Engineer: Which surface of the Aerococcus reductase does this minibinder cover?

Analyst: A patch where the target's N-terminal helices meet its beta sheet. Every structure and binding effect here is a computed estimate that would need experimental confirmation.

Engineer: The target sequence is: MGLLSYLDAYKSMDDLMAEMKRIKTGKRQLYLWRDEETDNIVGIIGFDQDEEKELVLVRYSSVNPSFDQNEITYAMLTALTQEFPMYTISGSLAMSDILKGWALHEQRTMPHIIHHDEEGL

The starting binder is: MKKLIKFSDKEKKKEALKRFEKEVEELKKKIENGEISPDPEYFEDEKLRLLHLFAEYFENALRKR

Here is the predicted structure of the unmutated complex.
């Protein structure tokens, strides 16, 4: 019982150390979200960037529990599209539900976006 | 203006990563000592907490002159 849980923790630690290496070498891009009122970092978004395919693949996001999770996560994703306007923003399987919710949220909250003329949904 | 901050300053990135590595090693010791549960669901929350702490270390380094 405890031995199997112990091995799972070491596997998770190995994953975290590998993630650190990806951030250190630049393979993982990490952006931070600053709350203007408190001037503190309240969110992170980690992604891979493929310049040849013009693809941003979001691997994870996390928001300080004291803040609205969806509001900040969606704001980070929207800001990411503005930083990479020529890229396709996609996500891992873990991000699938979040990206779906974001797409719906963008539909509702961006009334000045011209969908029909340029993007053709 | 920009709420989204690029993690790109090499010196501050290195400083934040060094502190983050220390925190990861301390967490590892606590798991070995039985102070923290190795349950994968609980540990996944701890991984995200550590990434937030890493972000705080980087922001603090940005503010330092």
């Amino acid at each position: 019982m405890g031995l199997l849980s112990y091995l799972d923790a070491y596997k998770s630690m190995d994953d975290l150390m590998a993630e650190m290496k990806r951030i250190k070498t630049g393979k993982r891009q990490l952006y931070l979200w600053r709350d203007e009122e408190t001037d503190n970092i309240v969110g992170i978004i980690g992604f891979d960037q493929d310049e040849e395919k013009e693809l941003v693949l979001v691997r994870y996001s996390s928001v300080n529990p004291s803040f609205d999770q969806n509001e900040i996560t969606y704001a980070m994703l929207t800001a990411l599209t503005q930083e990479f306007p020529m890229y396709t923003i996609s996500g891992s399987l873990a991000m699938s539900d979040i990206l779906k919710g974001w797409a719906l949220h963008e539909q509702r909250t961006m009334p000045h976006i011209i969908h029909h003329d340029e993007e053709g949904l | 203006m920009k709420k989204l901050i690029k993690f790109s300053d090499k010196e501050k990135k290195k400083e934040a990563l060094k502190r983050f590595e220390k925190e990861v090693e301390e967490l590892k010791k606590k798991i070995e000592n039985g102070e923290i549960s190795p349950d994968p669901e609980y540990f996944e929350d701890e991984k995200l907490r550590l990434l937030h702490l890493f972000a705080e270390y980087f922001e603090n380094a940005l503010r330092k002159r």

Is Leu27Ser + Lys28Leu + Lys47Gln harmful or helpful to the complex?

Analyst: Harmful, by prediction, so the start remains the current lead. Binder positions 27 and 28 lie in its first helix and 47 in its second. Neither design docks reliably, so contacts cannot explain the decline.

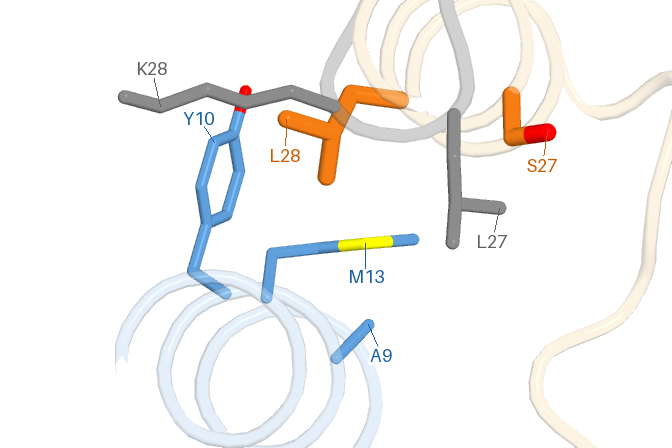
Lys28Leu and Leu27Ser near target Ala9, Tyr10 and Met13, with old side chains gray, new ones orange and target residues blue. The close-ups each come from a single predicted structure, whose polar contacts are dashed; only those that persist from model to model count as bonds in the text.

Engineer: Would you label Phe7Met beneficial, detrimental or neutral?

Analyst: Beneficial in the model, and it becomes the current lead. The binder now has a credible placement, with this loop methionine against target Leu30. A flexible hydrophobic chain may fit there more easily than a rigid ring.

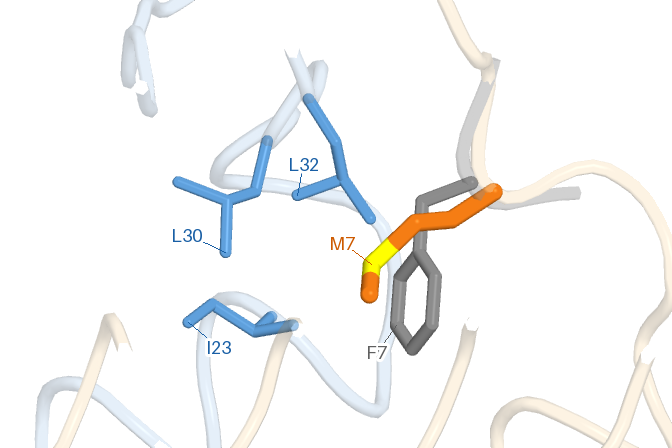
Phe7Met with target Ile23, Leu30 and Leu32.

Engineer: Could Lys2Tyr + Lys13Ile + Glu32Lys + His52Arg give a tighter hold?

Analyst: Yes, a tighter predicted hold, and all are kept. Where the strand's Lys2 only grazed the target, tyrosine lies against target Trp33, Val42 and Phe67. Arg52, in the second helix, keeps histidine's hydrogen bond to target Ser62 and reaches on to Val63 and Asn64. Binder position 13 trades a hydrogen bond for packing on target Lys24, while Lys32 makes no lasting contact. The credit cannot be divided.

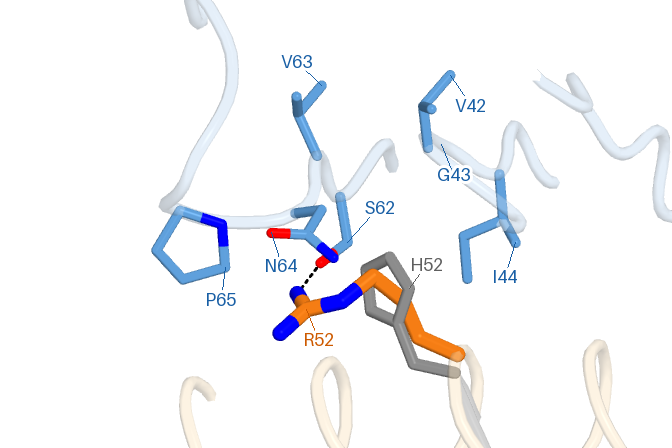
His52Arg with target Ile44, Ser62, Val63, Asn64 and their neighbors.

Engineer: What's the binding outcome of Leu48Phe?

Analyst: A predicted reduction, so it is set aside. Either side chain rests on target Tyr60 and Ser62. Binder Arg52 loses its packing against that serine, perhaps nudged by the ring in this setting.

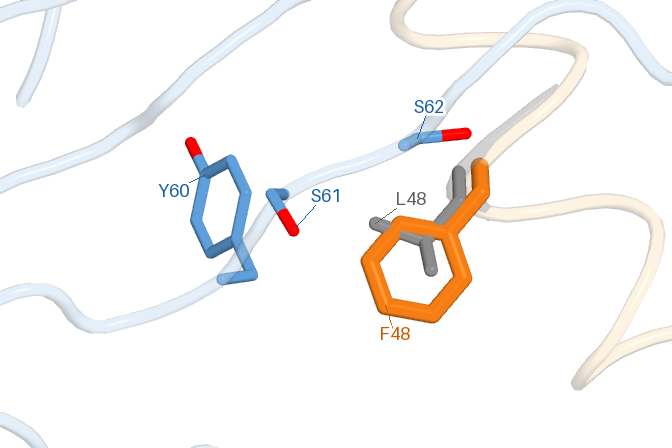
Leu48Phe with target Tyr60, Ser61 and Ser62.

Engineer: Does Tyr2Phe + Leu27Met + Pro38Val + Ala55Glu weaken or strengthen the grip?

Analyst: It weakens the predicted grip greatly, and the binder no longer docks convincingly. All these positions touch the target in the current lead. One suspect is Glu55, which puts a charge where alanine met the target's hydrophobic Leu32.

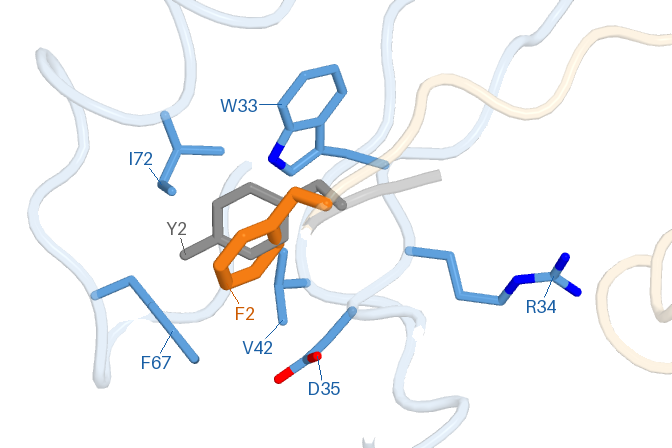
Tyr2Phe with target residues including Trp33, Val42, Phe67 and Ile72.

Engineer: Is Leu4Glu + Phe43Glu + Ala55Leu harmful or helpful?

Analyst: Very harmful in the model, again leaving no dependable placement. Binder Leu4 lay on target Tyr31 and Trp33, and binder Phe43 on target Ser12 and Met13. Burying carboxylates there is probably costly, and Leu55 may be too bulky.

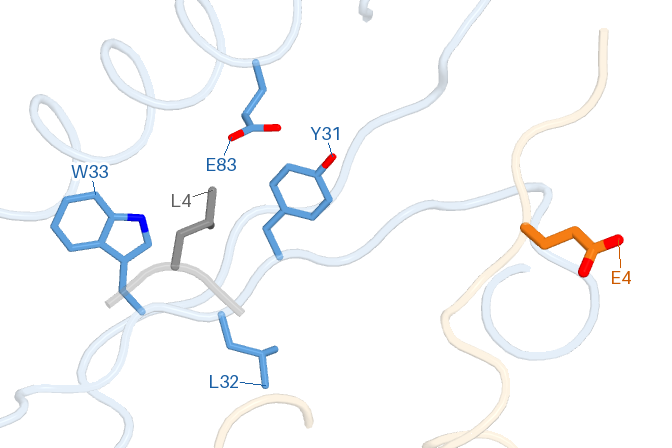
Leu4Glu laid onto the earlier design's pose, with target Tyr31, Leu32, Trp33 and Glu83.

Engineer: Which label fits Phe58Asn: beneficial, detrimental or neutral?

Analyst: Detrimental, as computed. This second-helix phenylalanine only brushed target Leu32, and asparagine makes no consistent contact. So small a loss explains little; the ring may support the binder's own fold.

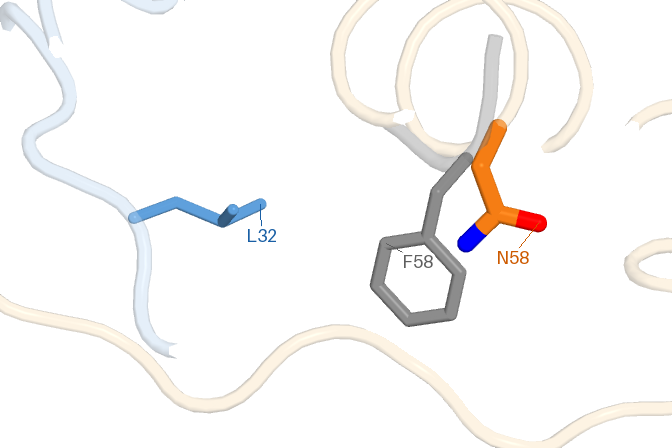
Phe58Asn with target Leu32.

Engineer: Could Leu27Val + Ile31Val + Ala55Ser tighten the hold?

Analyst: No, the predicted hold is far looser. The shorter valines lose target Met13 and Ala9. The binder shifts, and Ser55 leaves target Leu32 to hydrogen-bond with the backbone of target Leu3 and Leu4. The first helix may need longer side chains to stay seated.

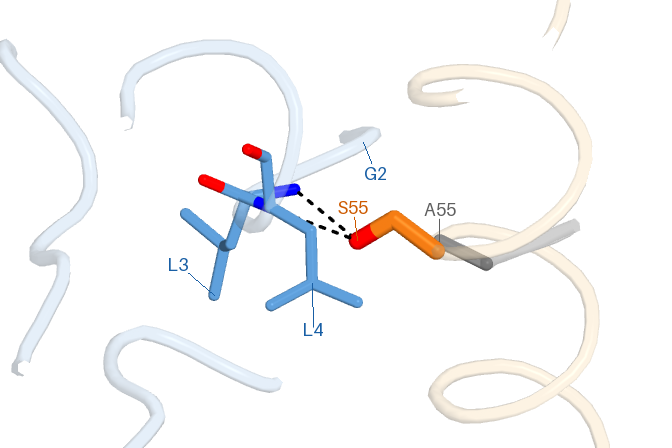
Ala55Ser, with the old binder laid onto the new pose, beside target Gly2, Leu3 and Leu4.

Engineer: What does Met1Gly + Phe20Ala + Pro38Ser do to binding?

Analyst: It brings a predicted improvement and becomes the current lead. Gly1 keeps the backbone hydrogen bond to target Glu36, Ala20 still meets target Met20, and the loop's Ser38 touches target Ser5 and Ala9 more lightly than proline did. The gain may be indirect, as binder Leu4 now reaches target Ala79 and Leu80, though that also happens in some poorer variants.

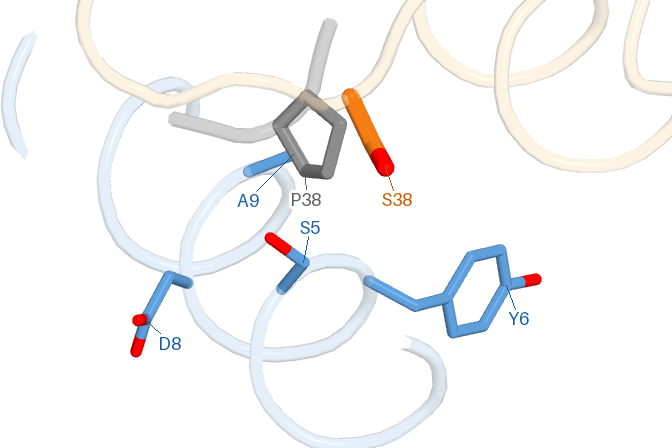
Pro38Ser with target Ser5, Tyr6, Asp8 and Ala9.

Engineer: Does Arg52Lys weaken or strengthen the grip?

Analyst: It weakens it sharply in the prediction. Lysine keeps the charge but loses the hydrogen bond to target Ser62 and merely skims Ile44, Val63 and Asn64. Arginine's reach and flat, hydrogen-bonding tip seem to matter more than charge.

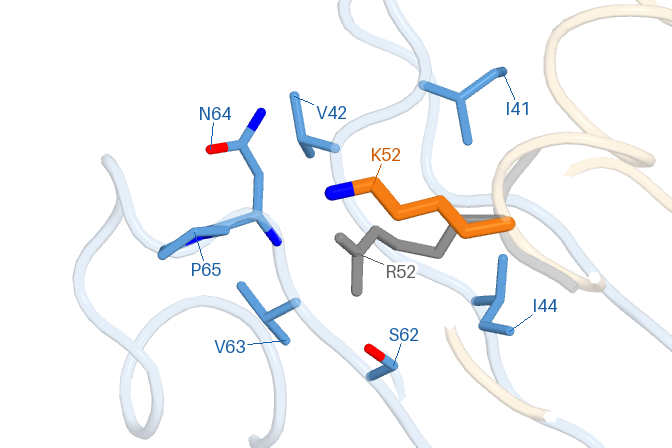
Arg52Lys with target Ile44, Ser62, Val63, Asn64 and nearby residues.

Engineer: Does Ser38Thr + Leu48Phe + Leu50Ile harm or help?

Analyst: It is predicted to help, and all are carried forward. Thr38 turns a glancing contact into a hydrogen bond with target Ser5 and packing on Tyr6 and Ala9. Ile50 stays on target Leu16, and Phe48 on target Tyr60 and Ser62. Since Leu48Phe alone was unfavorable earlier, threonine is a plausible but unproven source of the gain.

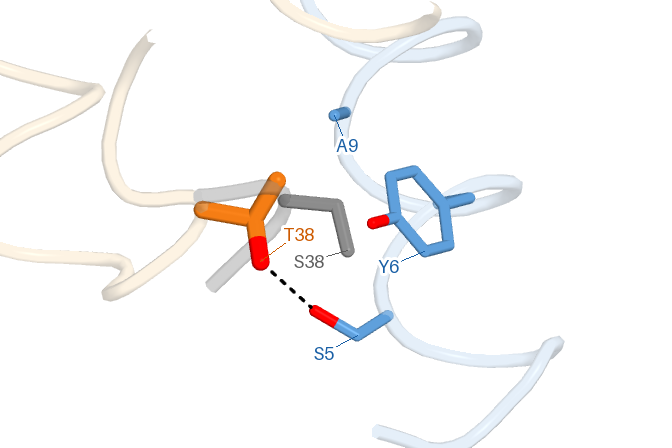
Ser38Thr with target Ser5, Tyr6 and Ala9.

Engineer: Is Leu4Ala + Ile5Ser + Lys10Leu beneficial, detrimental or neutral?

Analyst: Strongly detrimental in the model. Ala4 no longer reaches target Ala79 and Leu80. Ser5 keeps the backbone bond to target Leu32 but loses isoleucine's packing on Arg34, while binder position 10 remains peripheral. Trimming adjacent side chains may undermine the strand's pairing with the target sheet.

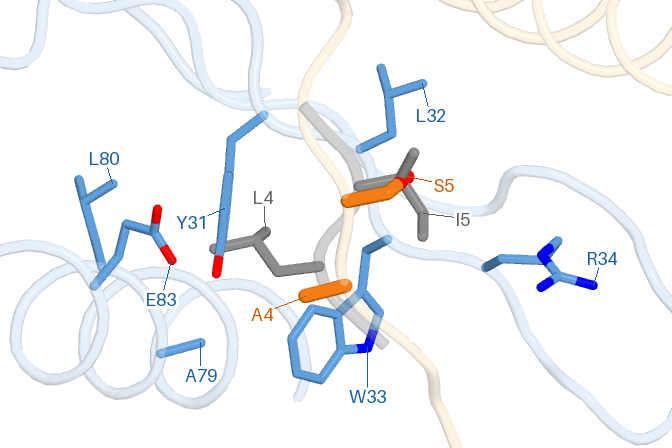
Leu4Ala and Ile5Ser with target residues including Tyr31, Trp33, Arg34, Ala79 and Leu80.

Engineer: Could Leu4Val + Lys10Phe + Lys47Met give a tighter hold?

Analyst: No, the predicted hold stays similar, so the current lead stands. Val4 keeps target Tyr31 and Trp33 but gives up Ala79 and Leu80. Phe10 settles against target Lys24 and Met47 adds target Leu16, which may compensate.

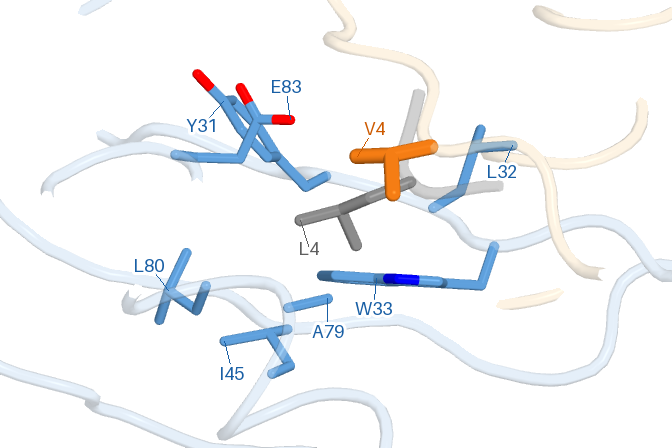
Leu4Val with target residues including Tyr31, Trp33, Ala79 and Leu80.

Engineer: What's the binding outcome of Tyr2Lys + Met7Asn + Glu56Ile?

Analyst: A large predicted reduction. Lys2 leaves target Asp35 and Val42 for Tyr31, Ala79 and Gln82. Asn7 bonds to the backbone of target Lys24, abandoning methionine's packing on Ile23, Leu30 and Leu32 and its backbone bond to Leu30. Binder position 56 stays on target Ile41. The strand probably loses anchoring at both ends.

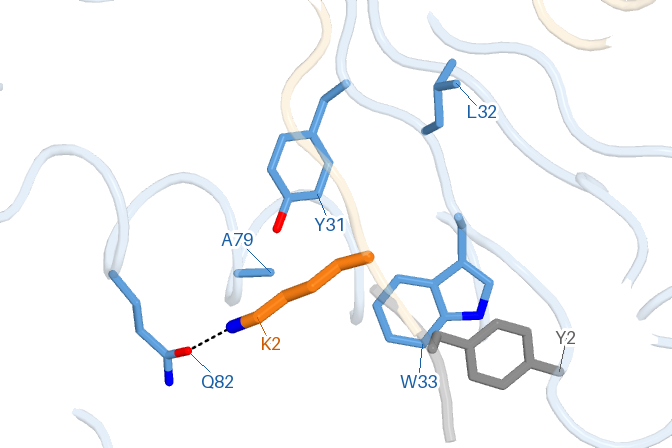
Tyr2Lys, with the old binder laid onto the new pose, near target Tyr31, Trp33, Ala79 and Gln82.

Engineer: Does Ile31Leu + Phe43Val weaken or strengthen the grip?

Analyst: It strengthens the modelled grip and becomes the current lead. Leu31 adds target Tyr10 and Met13 to isoleucine's Tyr6 and Ala9, while the smaller Val43 withdraws from target Ser12 and Met13, perhaps making room. Binder Lys28 gains a salt bridge to target Asp14, although binder Thr38 loses its hydrogen bond.

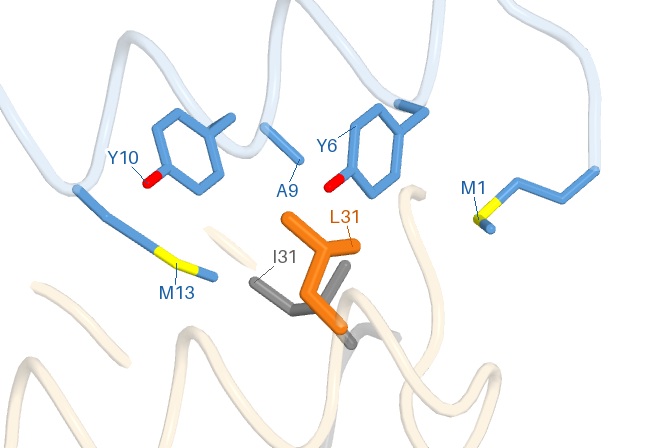
Ile31Leu with target Met1, Tyr6, Ala9, Tyr10 and Met13.

Engineer: Is Arg52Leu harmful or helpful?

Analyst: Harmful, by prediction. Leucine keeps target Ile44 but cannot hydrogen-bond to Ser62, and it loses Val63 and Asn64. Hydrophobic packing alone appears insufficient here.

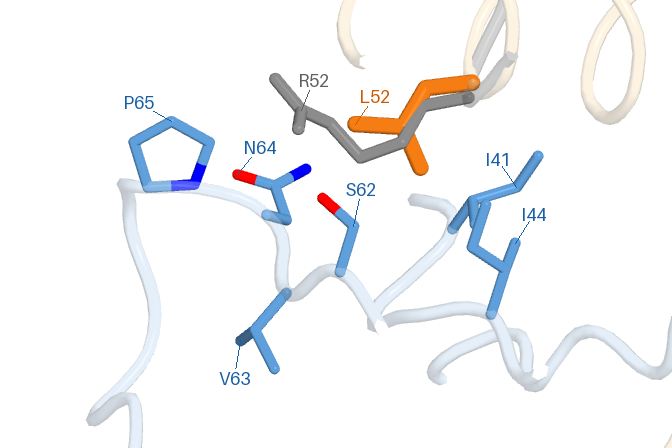
Arg52Leu with target Ile44, Ser62, Val63, Asn64 and surrounding residues.

Engineer: Would you call Leu4Ile + Leu31Ile + Thr38Asn + Glu56Leu beneficial, detrimental or neutral?

Analyst: Detrimental, as computed. Ile4 loses target Ala79 and Leu80, Ile31 loses target Met13, and Asn38 exchanges target Met1, Ser5 and Ala9 for Tyr6. Leu56 still meets target Ile41. Several small packing losses may add up.

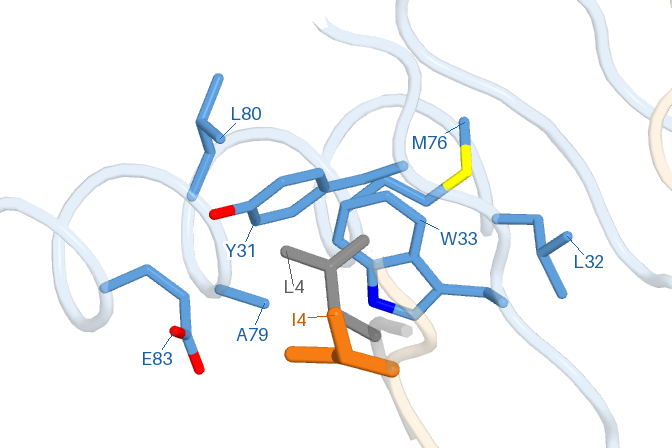
Leu4Ile with target residues including Tyr31, Trp33, Ala79 and Leu80.

Engineer: Could Ala20Phe + Leu31Met tighten the hold?

Analyst: No, it is predicted to be much looser. Phe20 adds target Leu16, but Met31 loses target Tyr6, and binder Val24 and Thr38 come away from target Met13 and Ser5. The bulkier ring or longer chain may unsettle the first helix.

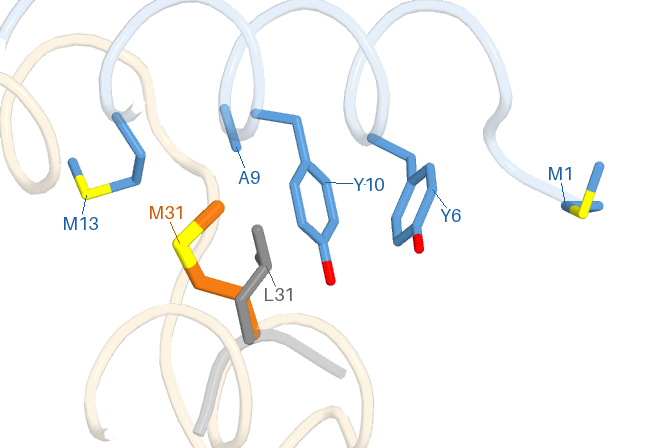
Leu31Met with target Met1, Tyr6, Ala9, Tyr10 and Met13.

Engineer: Which design comes out best overall?

Analyst: The one completed by Ile31Leu + Phe43Val, which has a confidently modelled interface and is predicted to be far better than the start.

Its sequence is: GYKLIKMSDKEKIKEALKRAEKEVEELKKKLKNGEISTDPEYVEDEKFRILRLFAEYFENALRKR

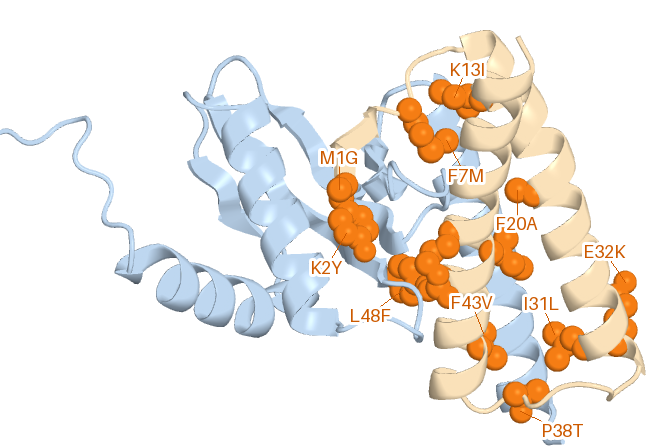
The whole final complex, with the target pale blue, the binder pale orange and side chains that differ from the start as orange spheres.

Engineer: What does this target want from a binder?

Analyst: The predictions favor a strand whose backbone pairs with target Leu30, Leu32, Arg34 and Glu36, carrying tyrosine at binder position 2, hydrophobic side chains at 4 and 5, and methionine at 7. Against the target's helices they favor leucine at binder positions 27 and 31, threonine at 38, and compact residues at 20 and 43, though those choices were only tested in groups. In the binder's second helix they favor Arg52 reaching target Ser62, a small Ala55 against target Leu32, and retaining Phe58. Binder Lys28, Glu59 and Arg63 add salt bridges to target Asp14, Arg34 and Asp39, respectively.

They argue against charges on the hydrophobic patches, trimming the strand's adjacent anchors, and replacing binder Arg52, even with lysine.